# Fitting a nanobody to a methionine sulfoxide reductase

The surface this nanobody covers is a patch of helices and loops on peptide-methionine (S)-S-oxide reductase from Bacillales, where aromatic, aliphatic and acidic side chains lie close together.

Target sequence: MEKAIFGASEFFSQEAFVTGFRGIENVRRGQLKGTNIEIVEIWFDPWKVSYEEVVNLFFDLHDPTATKGQTIKNQSFIFFTDHIQLTKAKQKKKELKHLVKNEVITDIIPVERYIDRLKESRLIS

Starting nanobody sequence: EVQLVESGGGLVQPGGSLTLSCAASGSTSNIRITAWYRQAPGKKRELVAGILKSGLTAYMDSVKGRFTISRDNAKNSVYLQMNSLRAEDTAVYYCAAFEVRKYGSGPNKEYWGQGTLVTVSS

All structures and outcomes here come from computational prediction, with nothing measured. Residues are numbered sequentially along each chain, without an antibody numbering scheme. Each round is compared with the current lead, initially the starting nanobody.

## CDR2 and neighbouring CDR1

Round 1. What happens to binding with Gly50→Glu/Leu52→Tyr in the binder's CDR2?

Prediction: Binding decreases, so the start remains the current lead. The pair adds charge and bulk, but neither design can be placed reliably on the target, leaving the cause unknown.

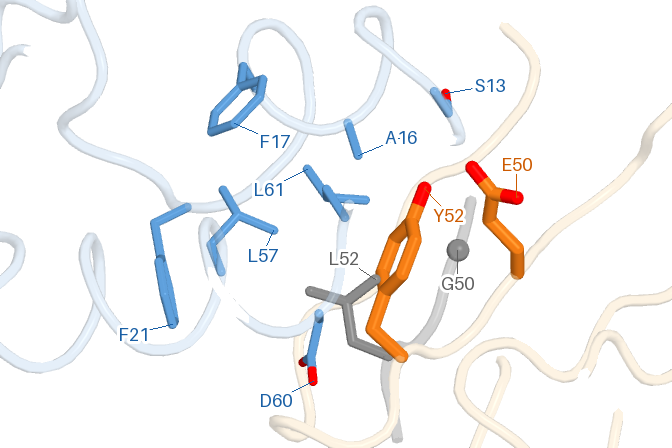
Gly50→Glu/Leu52→Tyr near target Phe17, Phe21 and Asp60, with old side chains gray, new ones orange and target residues blue. Throughout, dashed lines are the polar contacts of just the one model drawn; only those that persist from model to model count as bonds in the text.

Round 2. Is Ser54→Gly in CDR2 better, worse or a tie?

Prediction: Worse. Glycine removes a hydroxyl and frees the backbone, though without a dependable model of the complex neither effect can be blamed.

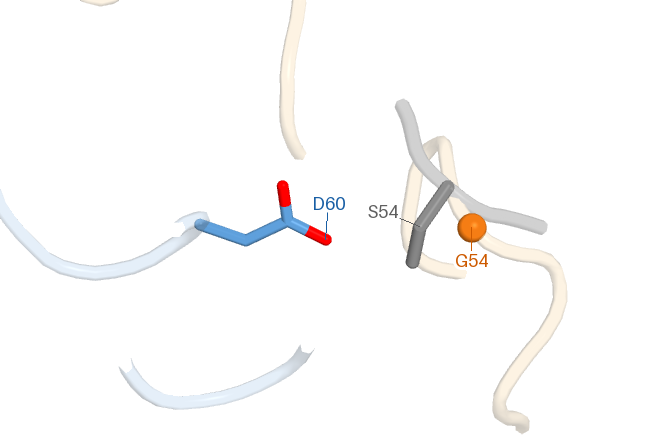
Ser54→Gly beside target Asp60.

Round 3. Does Ile33→Glu in CDR1 make a better binder?

Prediction: No, a worse one. A charge may be unwelcome in place of this hydrophobic side chain, but there are no reliable contacts to check.

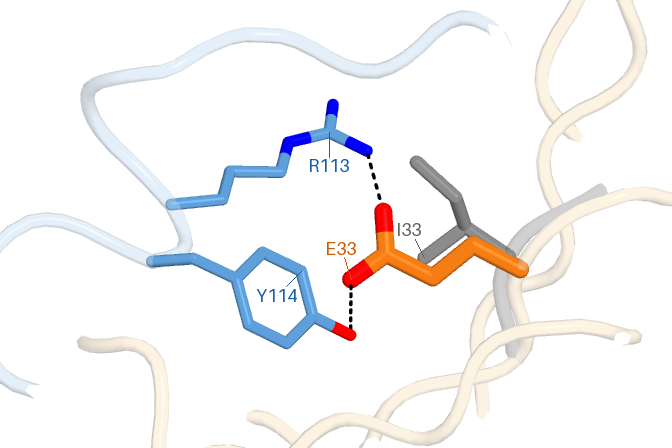
Ile33→Glu with target Arg113 and Tyr114, the old binder laid onto the new pose.

Round 4. Is Leu52→Met in CDR2 worth synthesizing for tighter binding?

Prediction: No, it probably binds worse. Methionine is also hydrophobic, but longer and unbranched, so shape may matter here. The binder's placement remains uncertain.

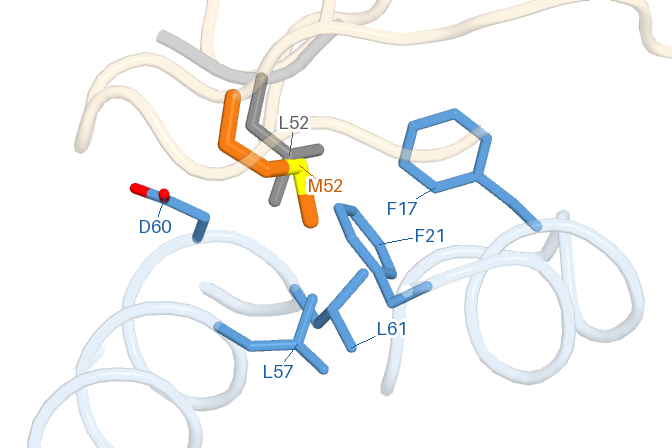
Leu52→Met near target Phe17, Phe21 and Leu57.

Round 5. Would Leu52→Asn/Ala58→Phe in CDR2 tighten or loosen the grip?

Prediction: Loosen it, and the start is kept. One position turns polar and the other bulky, with no trustworthy structure to separate their effects.

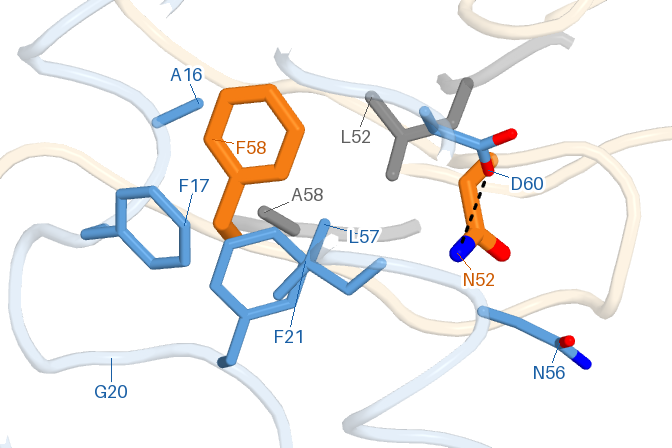
Leu52→Asn/Ala58→Phe among target Phe17, Gly20, Phe21 and Asp60.

## The end of CDR2 and the CDR3 loop

Round 6. Is Ala58→Ser/Lys102→Gly, spanning CDR2 and CDR3, worth pursuing?

Prediction: Yes, it is expected to bind better and becomes the current lead. The binder now has a well-defined placement. Its Ser58 hydrogen-bonds to the backbone of target Phe17 and rests against Gly20 and Phe21, while its Gly102 only grazes target Glu10, Asp63 and Asn74. The added hydroxyl, the removal of a long lysine, or both could be responsible.

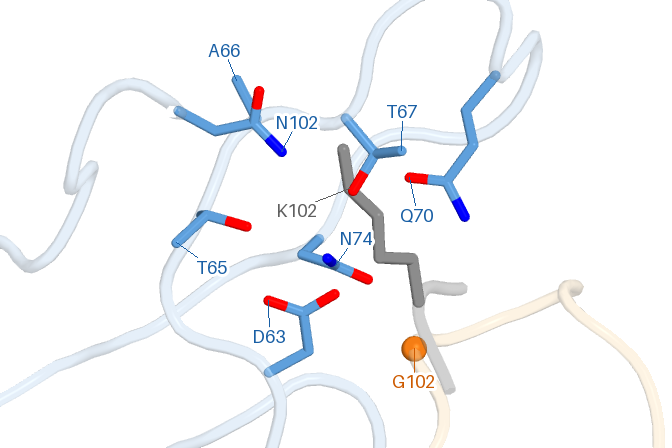
Lys102→Gly near target Asp63, Thr65 and Asn74.

Round 7. How does binding respond to Tyr59→His/Asn108→Ser, in CDR2 and CDR3?

Prediction: It decreases. In the current lead, binder Tyr59 shares a backbone hydrogen bond with target Gly20, and binder Asn108 has no steady partner. Histidine could make the same bond, so these contacts do not explain why the variant's placement becomes uncertain.

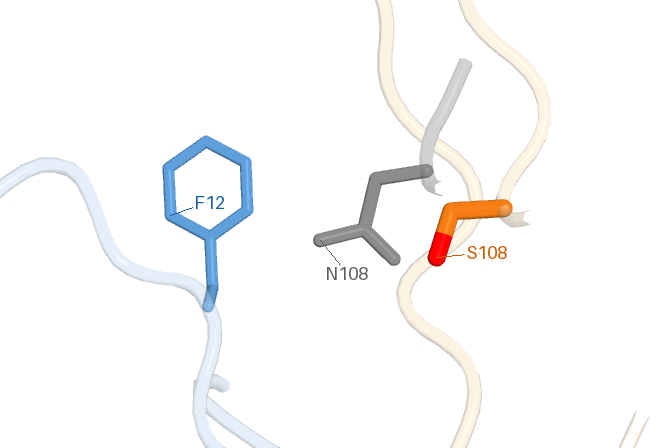
Asn108→Ser with target Phe12.

Round 8. Does Phe98→Ile in CDR3 rate as better, worse or a tie?

Prediction: Worse. Binder Phe98 lies against target Phe12, and the isoleucine variant cannot be positioned with confidence. A smaller, branched side chain probably substitutes poorly for contact between two rings.

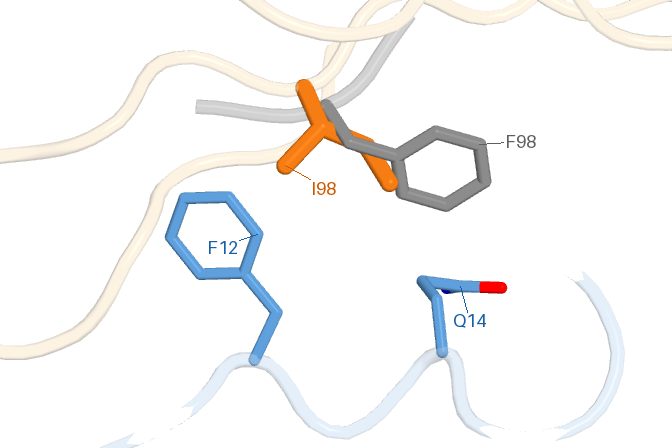
Phe98→Ile beside target Phe12 and Gln14.

Round 9. Does Tyr103→Ile in CDR3 improve the binder?

Prediction: Yes, by a large margin, and it is carried forward. Tyrosine lies against target Ser9, Glu10 and Ile72, with a backbone hydrogen bond to Asn74. Isoleucine instead nestles among target Pro64, Ile72, Gln75 and Ile105 and bonds backbone to backbone with Thr65. This largely nonpolar niche seems to suit a compact aliphatic group. Binder Val100 and Gly102 also gain contacts with target Asp63, although binder Ser105 loses its hydrogen bond to target Gln70.

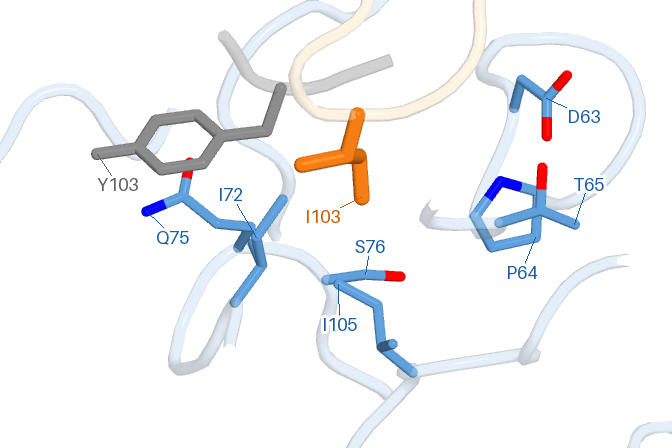
Tyr103→Ile among target Pro64, Ile72, Gln75 and Ile105, the old binder laid onto the new pose.

## Around target Phe21, Asp60 and Asp63

Round 10. For tighter binding, does Arg32→Met in CDR1 merit synthesis?

Prediction: No, it probably binds far worse. Arginine forms a salt bridge with target Asp63 and a hydrogen bond to the Phe59 backbone, whereas neutral methionine only leans on Asp60. The binder shifts, and its Val100 and Ile103 lose contacts with target Asp63, Pro64 and Thr65, which may account for much of the cost.

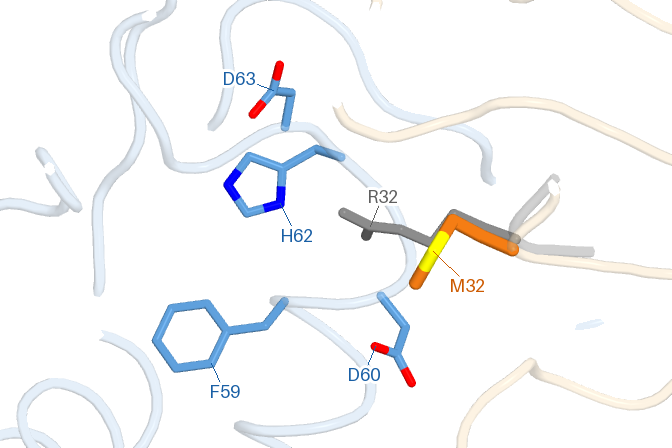
Arg32→Met near target Phe59, Asp60 and Asp63.

Round 11. Would Leu52→Trp in CDR2 strengthen or weaken the hold?

Prediction: Weaken it greatly. Binder Leu52 fits against target Phe17, Phe21 and Asp60, and with tryptophan no reliable placement remains. Together with the methionine result, this suggests a space matched to leucine's size and shape.

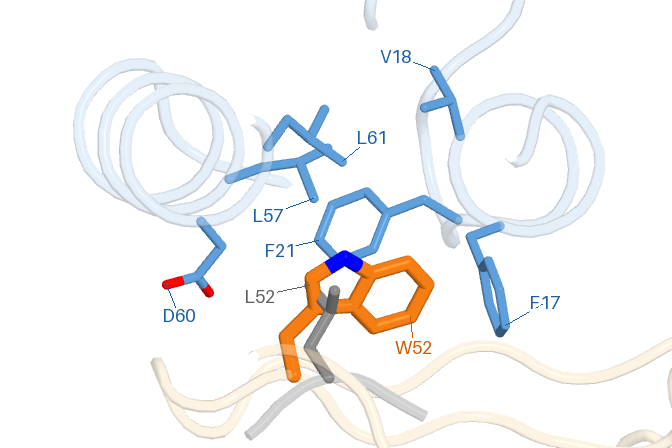
Leu52→Trp among target Phe17, Phe21 and Asp60.

Round 12. Is Arg32→Asn/Ser54→Gly, in CDR1 and CDR2, worth taking further?

Prediction: No, it is expected to bind worse. The arginine's salt bridge to target Asp63 and the serine's hydrogen bond to target Asp60 disappear, and both new residues merely brush Asp60. Binder Ile103 also loses target Pro64 and Thr65. Either replacement could contribute.

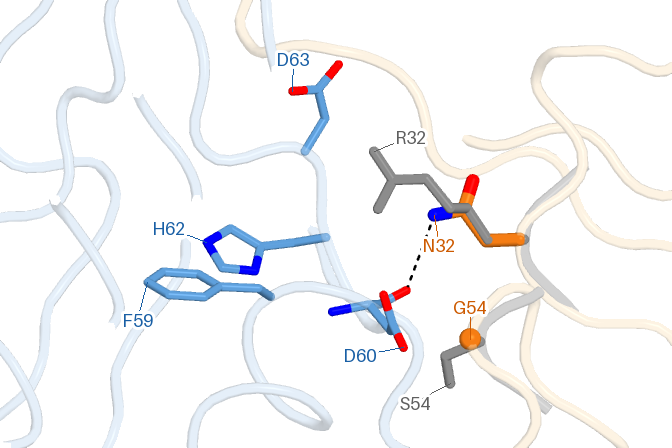
Arg32→Asn/Ser54→Gly near target Asp60 and Asp63.

Round 13. What does Ser58→Asn in CDR2 do to binding?

Prediction: Binding drops sharply. Serine sits against target Phe17, Gly20 and Phe21 while bonding to the Phe17 backbone, and the asparagine variant has no dependable placement. The amide is polar too, but is plausibly too large for so close an approach.

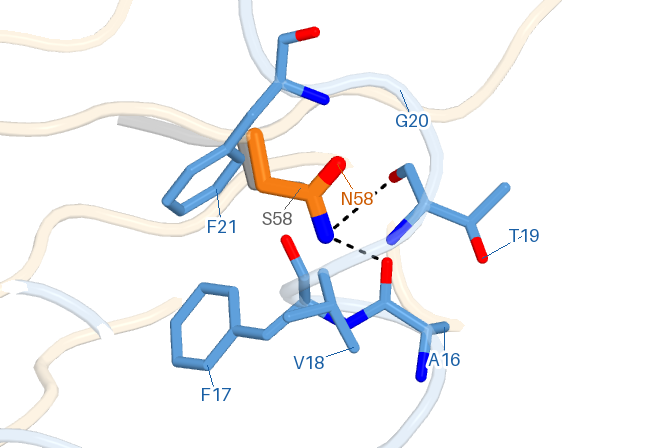
Ser58→Asn beside target Phe17, Gly20 and Phe21.

Round 14. Which label fits Leu56→Arg in CDR2: better, worse or tie?

Prediction: Better, and it joins the current lead. Arginine keeps leucine's contact with target Phe21, adds Leu57 and hydrogen-bonds to the Glu53 backbone. Its long stem apparently preserves nonpolar packing while its charged tip reaches an acidic helix. Elsewhere, binder Asn108 gains a hydrogen bond to target Glu10.

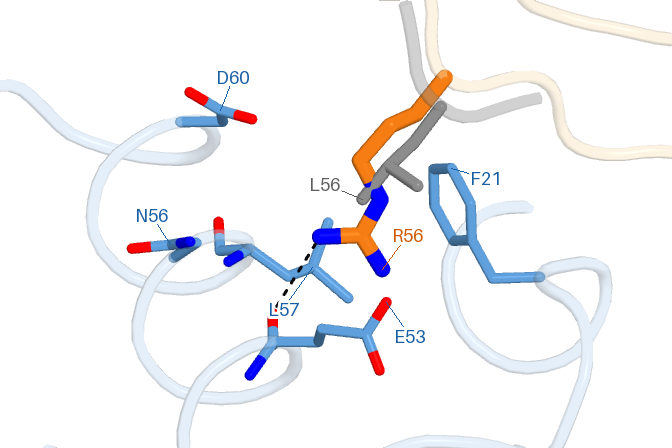
Leu56→Arg with target Phe21, Glu53 and Leu57.

Round 15. Does Arg56→Tyr in CDR2 give a better binder?

Prediction: No, a far worse one. Tyrosine still meets target Phe21, but gives up Leu57 and Glu53 for a bond to the Arg22 backbone. Binder Arg32 and Val100 lose their hold on target Asp63, while binder Ile103 picks up target Ser9 and Asn74. A rigid, neutral ring here may unsettle the wider interface.

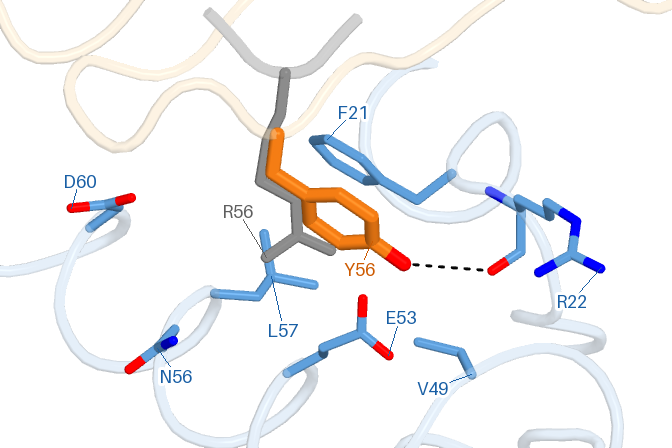
Arg56→Tyr near target Phe21, Arg22 and Glu53.

Round 16. Is Arg32→Asn/Arg101→Tyr, in CDR1 and CDR3, worth making for tighter binding?

Prediction: No, it probably binds worse. Binder Arg32 bonds to the backbones of target Phe59, Asp60 and His62 and pairs with Asp63, whereas asparagine finds no lasting partner. Binder position 101 only skims the target before and after. Binder Arg56 moves from target Glu53 to Asp60, and binder Val100 and Ile103 trade target Asp63 and Pro64 for Phe12 and Ser9. Neither replacement can be singled out.

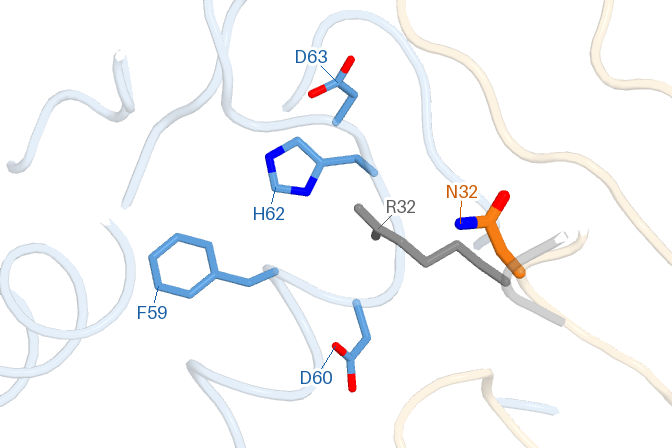
Arg32→Asn with target Phe59, Asp60, His62 and Asp63.

Round 17. Would Arg32→Gly/Pro107→Lys, in CDR1 and CDR3, tighten or loosen the grip?

Prediction: Tighten it, and both are kept. Glycine gives up the arginine's salt bridge and hydrogen bonds, and lysine, like proline, scarcely reaches target Glu10. Binder Ile103 adds contact with target His62. The contacts do not readily explain the gain or assign it to either replacement. Unlike the other position 32 variants, however, this one keeps binder Ile103 against target Pro64, which may matter more than the salt bridge.

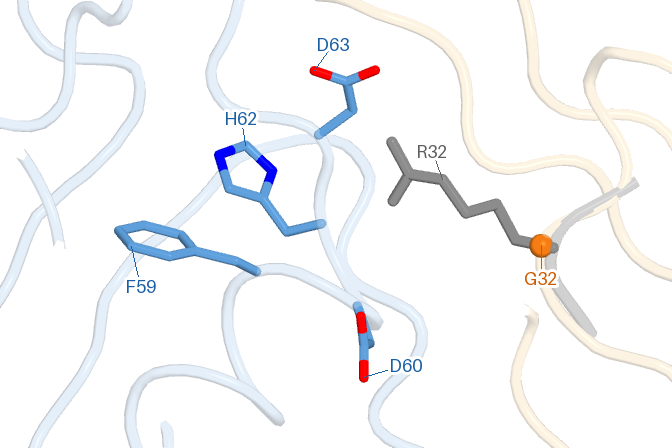
Arg32→Gly with target Phe59, Asp60, His62 and Asp63.

## The whole interface

The best design is that of round 17, predicted to bind far better than the start. It carries Arg32→Gly/Leu56→Arg/Ala58→Ser/Lys102→Gly/Tyr103→Ile/Pro107→Lys.

Final sequence: EVQLVESGGGLVQPGGSLTLSCAASGSTSNIGITAWYRQAPGKKRELVAGILKSGRTSYMDSVKGRFTISRDNAKNSVYLQMNSLRAEDTAVYYCAAFEVRGIGSGKNKEYWGQGTLVTVSS

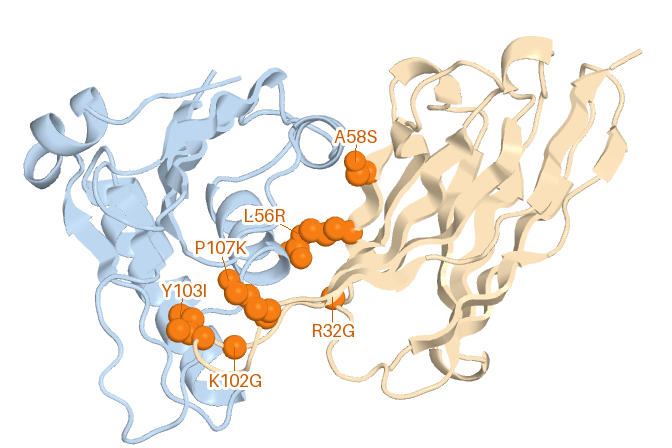
The final complex, with the target pale blue, the binder pale orange and side chains that differ from the start as orange spheres.

The predictions favor hydrophobic cover for target Phe12, Phe17 and Phe21, supplied by binder Ile33, Leu47, Leu52 and an aromatic Phe98. They also favor a compact aliphatic residue at binder position 103, seated between target Pro64 and Ile72, with binder Val100 and Gly102 lying along target Asp63.

Around these patches, the favored design uses polar groups of suitable reach. Small serines at binder positions 54 and 58 bond to target Asp60 and the Phe17 backbone, respectively. A long, positive Arg56 on the binder covers target Phe21 and, in the final model, forms a salt bridge with Asp60. Binder Tyr37, Tyr59 and Asn108 add hydrogen bonds to target Gln14, Gly20 and Glu10.

On the binder, the predictions argue against reshaping Leu52, enlarging Ser58, stripping Ser54 of its side chain, or placing glutamate at 33, tyrosine at 56 or isoleucine at 98. The salt bridge from position 32 appears dispensable in at least one setting, but replacements that pull CDR3 off the target's Asp63–Thr65 loop are consistently disfavored.